# Tuning a minibinder against a ribonuclease P protein

The surface covered by the binder, on the ribonuclease P protein component from the Parcubacteria group, has a hydrophobic side and a basic side. A short helix and neighbouring strands expose nonpolar side chains, while a second helix and its adjoining loop are rich in arginine and lysine.

Target sequence: MLAKKYRLPVHKIFKIRGRTSGNNYFSVKITGNTLGFNRFGAVIGAKVSKKAVVRNKLRRLIFNTVRQNYKNMESPSGLDVLIIMKPAAVNLSEQEIKNLIIGALQRYVQ

The starting design was a helical minibinder of 76 residues: GPSEEEMEQLVYAFVEYKQDVIERRAEELRRRNGGRMSEEELFDEAERRFSPRERAKFRELARELFGEEAAELIQQ

Folding the sequences together gives this model.
Amino acid sequence: MLAKKYRLPVHKIFKIRGRTSGNNYFSVKITGNTLGFNRFGAVIGAKVSKKAVVRNKLRRLIFNTVRQNYKNMESPSGLDVLIIMKPAAVNLSEQEIKNLIIGALQRYVQ
Amino acid sequence: GPSEEEMEQLVYAFVEYKQDVIERRAEELRRRNGGRMSEEELFDEAERRFSPRERAKFRELARELFGEEAAELIQQ
């Protein structure tokens, strides 16, 4: 599970005003920080699933994928990264979601 | 008043806040019940326990950071 240091606190989600990128399955909002490391948030709304267990499972999948596929969480220019899951993502397998997240990390979080 | 982007950010922050509360409550329930409840049952109960008081706590935070208009969005 991704360590709490690398997760966006709620009050920073209020203030994230950066670039929006994404695909049919999720959006990614990115803004700079001054911490020297990257932070990640994951938003899975009720439109993705009405079941809290499913939303939590998806949230954990995103955070575990980040942890396992991000070799250096430390960065001189640090990024705050918010991942917002779209309803269409519910139709994807777990592996498909992982692969899309890995691709997003490579494209947007360098 | 808050812009469309600020309102969107408020919604995202609320969803994340609620997710975090539900996860913590499900973890507490799991510890208390000694494996008697399925994961689905734990999370259903945790979500049922997400209370008006917890919503009010977030509403006050929104008011503090963005003012009364933001707080009104949480009540709706």

All structures and binding effects here were computed, and none was measured. Each step made substitutions in the working design, meaning the best binder so far, and was compared with it.

## Step 1: Phe43 to His

Phe43, in the binder's second helix, rested against target Ala52, Val53 and Asn56. The histidine variant was predicted to bind less avidly than the working design. Histidine kept those neighbours and added a hydrogen bond to Asn56, which probably could not make up for losing the larger, more hydrophobic ring.

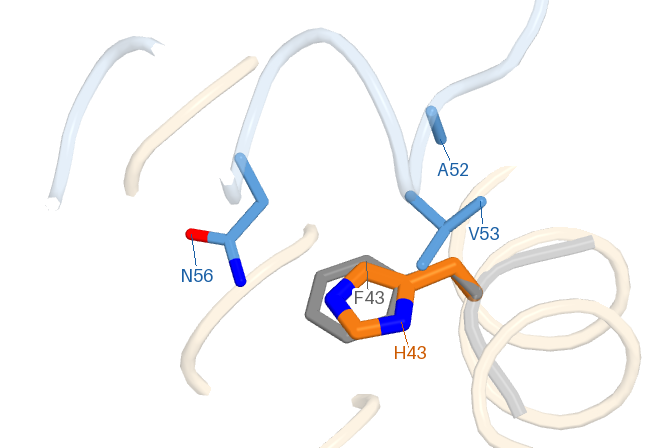
Phe43 to His beside target Ala52, Val53 and Asn56, with the old side chain gray, the new one orange and target residues blue. In every panel, a dashed line is a polar contact in that particular model; only those that persist from model to model count as bonds in the text.

## Step 2: Glu5 to Leu and Asp20 to Ala

In the first helix, Glu5 lay against target Arg17, and Asp20 formed a salt bridge with target Arg59. No net effect on binding was predicted. Leucine still touched Arg17, but alanine had no lasting contact. The bridge may have been dispensable because binder Glu16 and Glu23 also paired with Arg59.

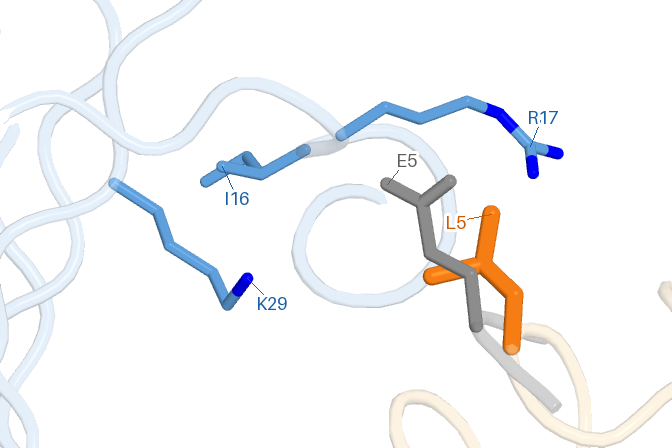
Glu5 to Leu, with target Ile16, Arg17 and Lys29.

## Step 3: Leu65 to Gln

Leu65, in the third helix, touched target His11 and Phe14. The substitution appeared to boost modelled binding and entered the working design. Glutamine kept only the Phe14 contact, so the contacts do not explain the gain, though a polar tip may suit the edge of this patch.

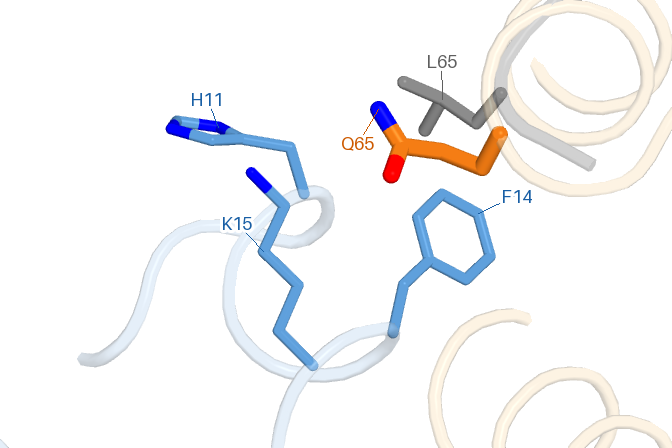
Leu65 to Gln, with target His11, Phe14 and Lys15.

## Step 4: Tyr12 to Trp

Tyr12, in the first helix, covered target Lys29, Val43, Leu82 and Ile84 on the strands. With tryptophan, predicted binding held steady. The larger ring also reached target Ile16, while binder Glu8 lost its salt bridge to Lys29, and these effects may have cancelled.

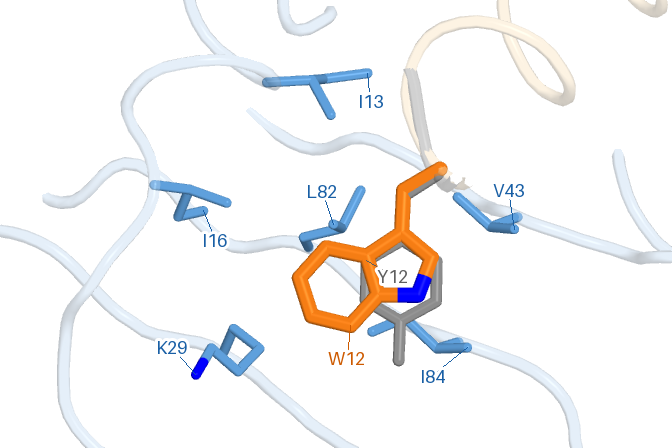
Tyr12 to Trp among target Ile16, Lys29, Val43, Leu82 and Ile84.

## Step 5: Glu16 to Ser, Gln19 to Asn and Glu40 to Leu

In the first helix, Glu16 touched target Ile13 and paired with Arg59, against which Gln19 also lay. Glu40, in the second helix, bridged to target Lys51 and touched Val53. The combination was computed to lower affinity sharply.

The binder shifted on the target. Serine only grazed Val43 and Gly45, asparagine met Ser27 and Ile84, and leucine had no stable partner. Binder Glu23 also lost its bridge to target Arg60. Removing two acids facing a basic surface could have loosened the fit, but no single substitution can be blamed.

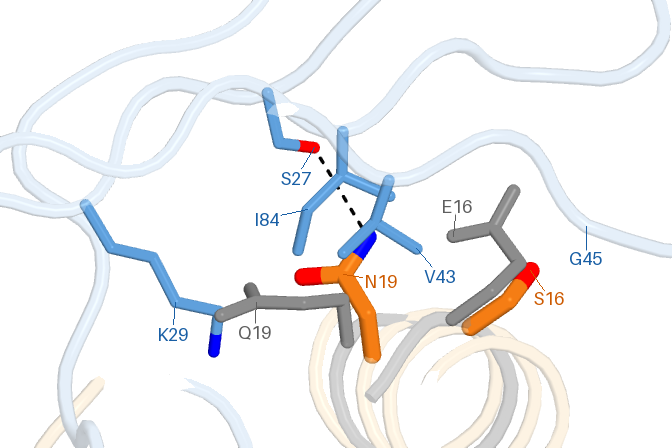
Gln19 to Asn and Glu16 to Ser near target Ser27, Val43, Gly45 and Ile84, with the old binder laid onto the new pose.

## Step 6: Glu16 to Val and Leu61 to Met

Glu16 again started against target Ile13 and Arg59, while Leu61, in the third helix, touched target Phe14. Introducing the pair increased predicted affinity, and both were carried forward.

Valine gave up the salt bridge but stayed against Ile13, a natural partner for a nonpolar side chain. Methionine touched both Phe14 and Val10, as binder Phe58 lost contact with Val10. Either substitution could have supplied the gain, but position 16 evidently did not need a charge.

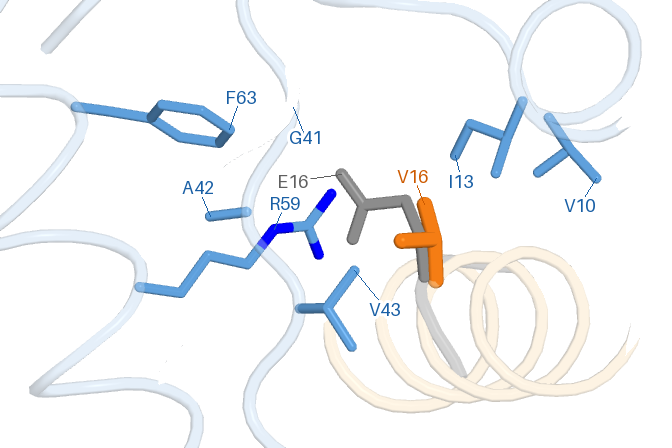
Glu16 to Val, with target Val10, Ile13, Val43 and Arg59.

## Step 7: Glu40 to Arg, Phe43 to Ile and Glu47 to Asp

Along the second helix, Glu40 paired with target Lys51, Phe43 covered Ala52, Val53 and Asn56, and Glu47 paired with Arg55. This variant was expected to bind far less avidly than the working design.

Arginine put a positive charge beside Lys51, isoleucine missed Asn56, and the shorter aspartate no longer bridged to Arg55. The first helix also lost contacts with target Arg17 and Ile44. Each substitution plausibly contributed, in unknown proportions.

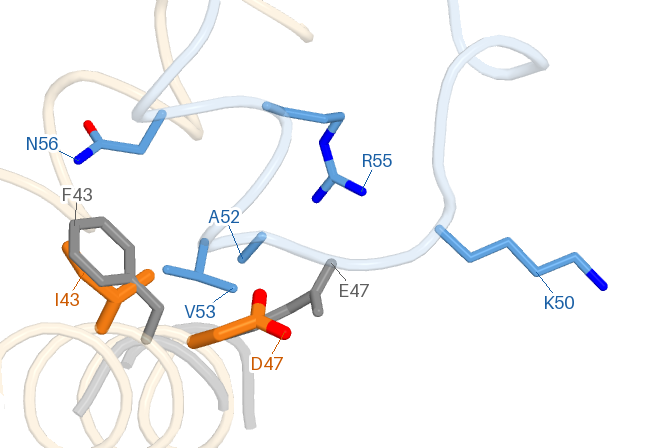
Phe43 to Ile and Glu47 to Asp, with target Ala52, Val53, Arg55 and Asn56.

## Step 8: Gln9 to Asn and Arg32 to Gln

Gln9, in the first helix, touched target Phe14 and Arg17 and hydrogen-bonded to the Ile16 backbone. Arg32, at the far end of that helix, had no regular target contact. Modelled binding was essentially unchanged.

Asparagine bonded to Lys29 and the backbones of Phe14 and Ile16, so the shorter amide seemed an adequate replacement. Binder Glu5 took over the Lys29 salt bridge from Glu8, and Gln32 remained uninvolved.

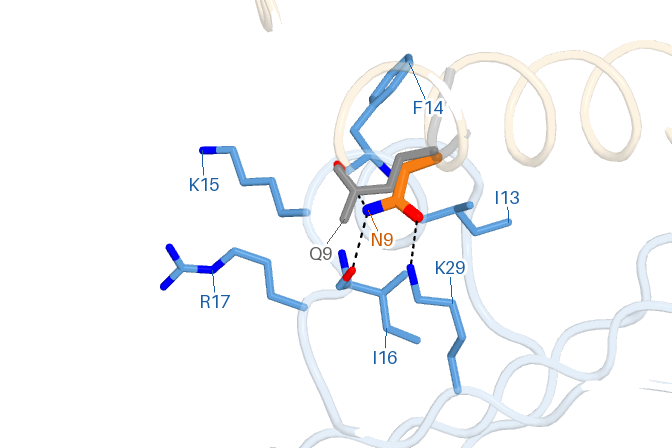
Gln9 to Asn, with target Phe14, Ile16, Arg17 and Lys29.

## Step 9: Glu6 to Asp, Gln19 to Asn and Phe66 to Leu

In the first helix, Glu6 paired with target Arg17, and Gln19 touched Arg59 and bonded to the backbones of Ala42 and Ile44. Phe66, in the third helix, touched target Phe14. Together the substitutions appeared to boost predicted binding, and all three joined the working design.

Aspartate and leucine kept their predecessors' partners. Asparagine retained the Ile44 bond and gained one to Arg55, while binder Glu5 and Gln9 engaged target Lys29. These polar contacts may have helped, although credit cannot be assigned. Asn19 had also been part of step 5, so its value may depend on the accompanying substitutions.

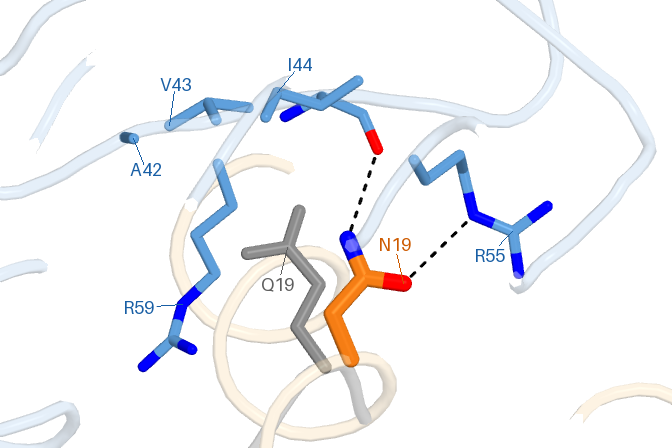
Gln19 to Asn, with target Ala42, Ile44, Arg55 and Arg59.

## Step 10: Tyr12 to Phe

Tyr12 now sat on target Val43, Leu82 and Ile84. With phenylalanine, computed binding stayed level. The ring kept the same neighbours, suggesting that the hydroxyl added little on this nonpolar surface.

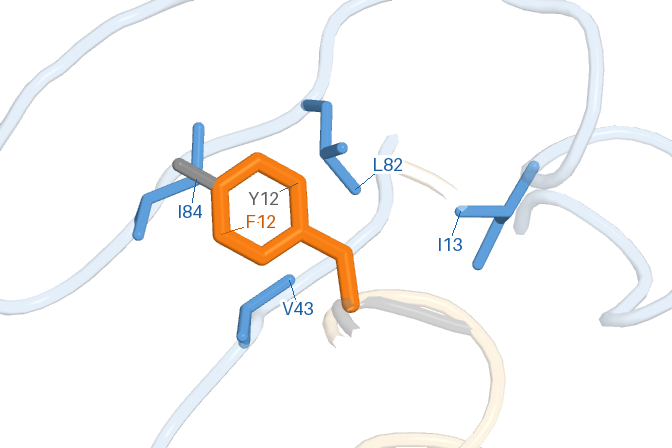
Tyr12 to Phe against target Val43, Leu82 and Ile84.

## Step 11: Gln9 to Asn

Gln9 by now bonded to target Lys29 and the Ile13 backbone, and touched Phe14. The substitution was predicted to preserve affinity. Asparagine kept Lys29 and moved its backbone bonding to Phe14 and Ile16, apparently an even trade.

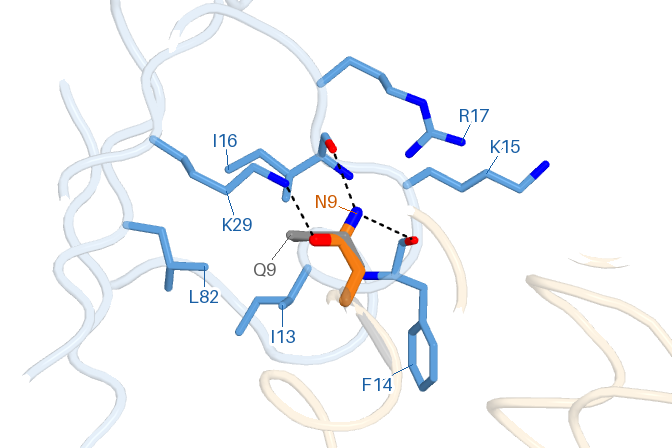
Gln9 to Asn, with target Ile13, Phe14, Ile16 and Lys29.

## Step 12: Gln9 to Asn and Ser38 to Thr

Gln9 began with the same partners, and Ser38, in a binder loop, had no persistent target contact. The pair left predicted affinity about where it was. Asparagine repeated its contacts from step 11, and threonine did not engage the target, which probably explains why it added nothing.

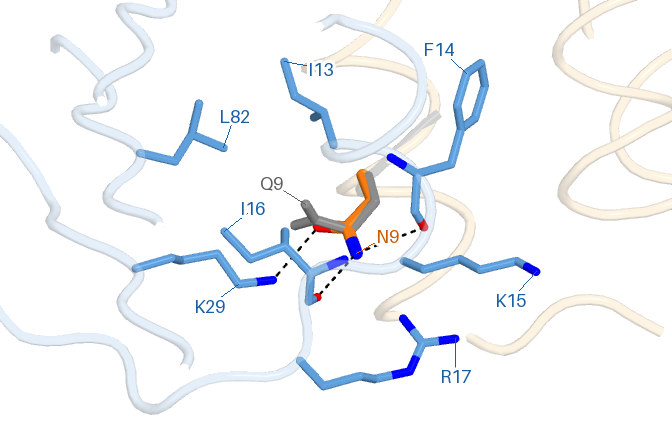
Gln9 to Asn in the variant also carrying Ser38 to Thr, with target Ile13, Phe14, Ile16 and Lys29.

## Step 13: Glu47 to His

Glu47, in the second helix, touched target Ala52 and formed a salt bridge with Arg55. The histidine variant was predicted to bind much less avidly than the working design.

Histidine only brushed target Arg17 and Lys29, far from the original partners, which suggests that the binder had repositioned. Binder Val15 lost target Ile44 and Gly45, and Glu23 lost its bond to Asn56. This lone substitution implies that the bridge to Arg55 helped hold the binder in place, consistent with step 7.

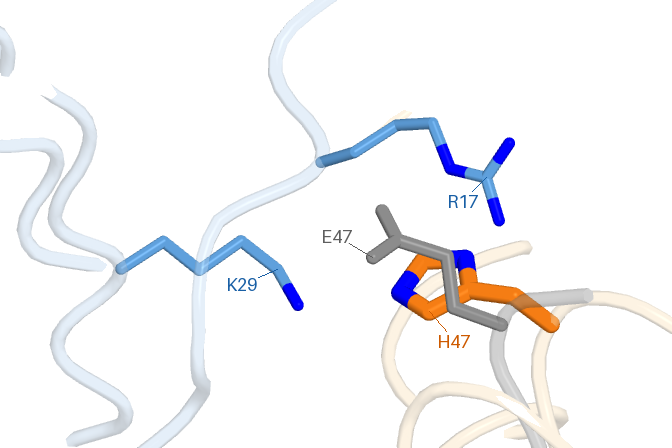
Glu47 to His near target Arg17 and Lys29, with the old binder laid onto the new pose.

## Step 14: Arg25 to Lys

Arg25, in the first helix, made no sustained contact with the target. The prediction was for no net effect on binding. Lysine kept the charge and also stayed off the interface, so there was probably little to alter.

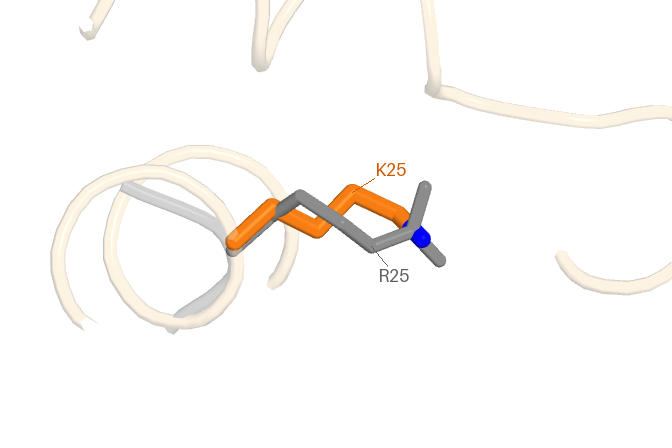
Arg25 to Lys, with no target residue close enough to be drawn.

## Step 15: Tyr12 to Asn, Val15 to Ala and Arg32 to Gln

In the first helix, Tyr12 covered target Val43, Leu82 and Ile84, Val15 lay against Val43, Ile44 and Gly45, and Arg32 had no partner. The set appeared neutral for modelled binding.

Asparagine retained only Val43, alanine skimmed its former neighbours, and glutamine stayed clear. New contacts from binder Asn19 to target Arg55 and from binder Ile22 to target Ala52 may have compensated. Even an aromatic ring at position 12 seemed optional in this setting.

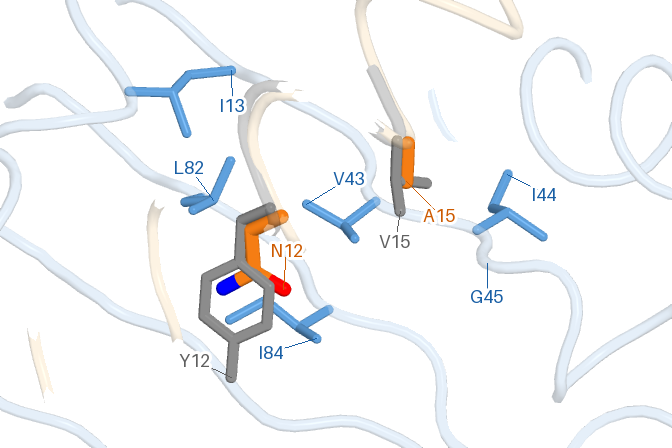
Tyr12 to Asn and Val15 to Ala, with target Val43, Ile44, Gly45, Leu82 and Ile84.

## Step 16: Tyr17 to Ile and Phe58 to Val

Tyr17, in the first helix, touched target Val10, and Phe58, in the third, touched target Phe14. With both substituted, predicted binding weakened greatly.

Isoleucine still met Val10, but valine no longer reached the target. Binder Tyr12, Ala13 and Val15 also lost contacts. Removing both rings may have left a gap at the interface or disturbed the binder's own helix packing, though neither substitution was tested alone.

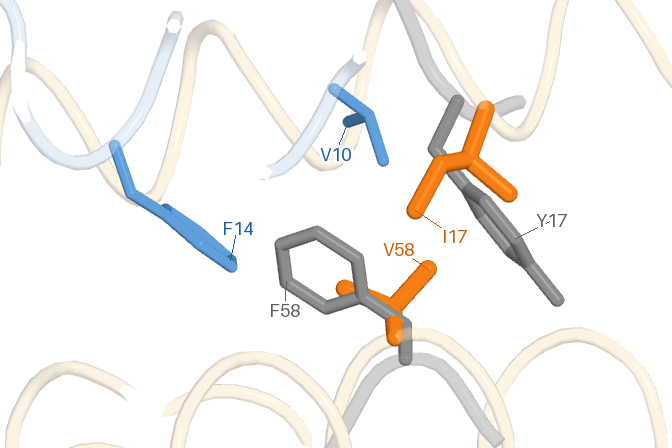
Tyr17 to Ile and Phe58 to Val, with target Val10 and Phe14.

## The final design

The best design overall came from step 9: GPSEEDMEQLVYAFVVYKNDVIERRAEELRRRNGGRMSEEELFDEAERRFSPRERAKFREMAREQLGEEAAELIQQ

It carried Glu6 to Asp, Glu16 to Val, Gln19 to Asn, Leu61 to Met, Leu65 to Gln and Phe66 to Leu. It was predicted to bind far better than the starting design, with a confidently modelled interface.

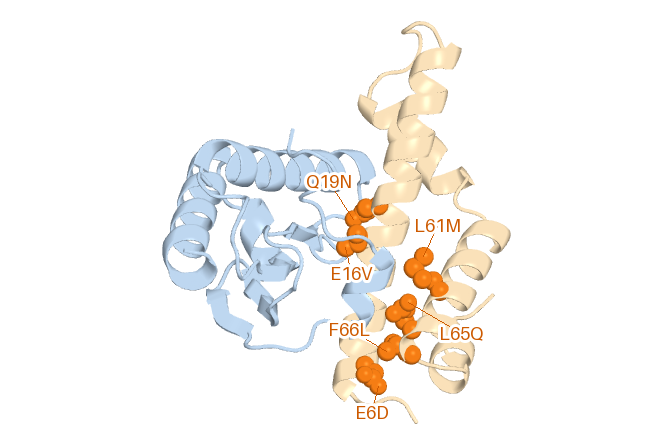
The final complex, with the target pale blue, the binder pale orange and side chains that differ from the start as orange spheres.

## What this target wants from a binder

On the basic side, the predictions favor glutamate at binder position 47 for target Arg55, and phenylalanine at 43 over Ala52, Val53 and Asn56. Glu40 faced target Lys51 and looks worth keeping, though it was only replaced in combinations. Binder Glu23 and Glu27 completed the salt bridges to Arg59 and Arg60 but were never varied.

Around target Val10, Ile13 and Phe14, the predictions favor nonpolar cover from binder Val16, Tyr17, Phe58, Met61 and Leu66, with glutamine at 65. Amides suited binder positions 9 and 19, where the target offers backbone hydrogen bonds. Position 12 was tolerant, and substitutions at 25, 32 and 38 brought no evident gain.

The predictions argue against histidine at 43 or 47, against combinations that strip acids from the second helix or place a positive charge by target Lys51, and against shrinking both aromatics at 17 and 58.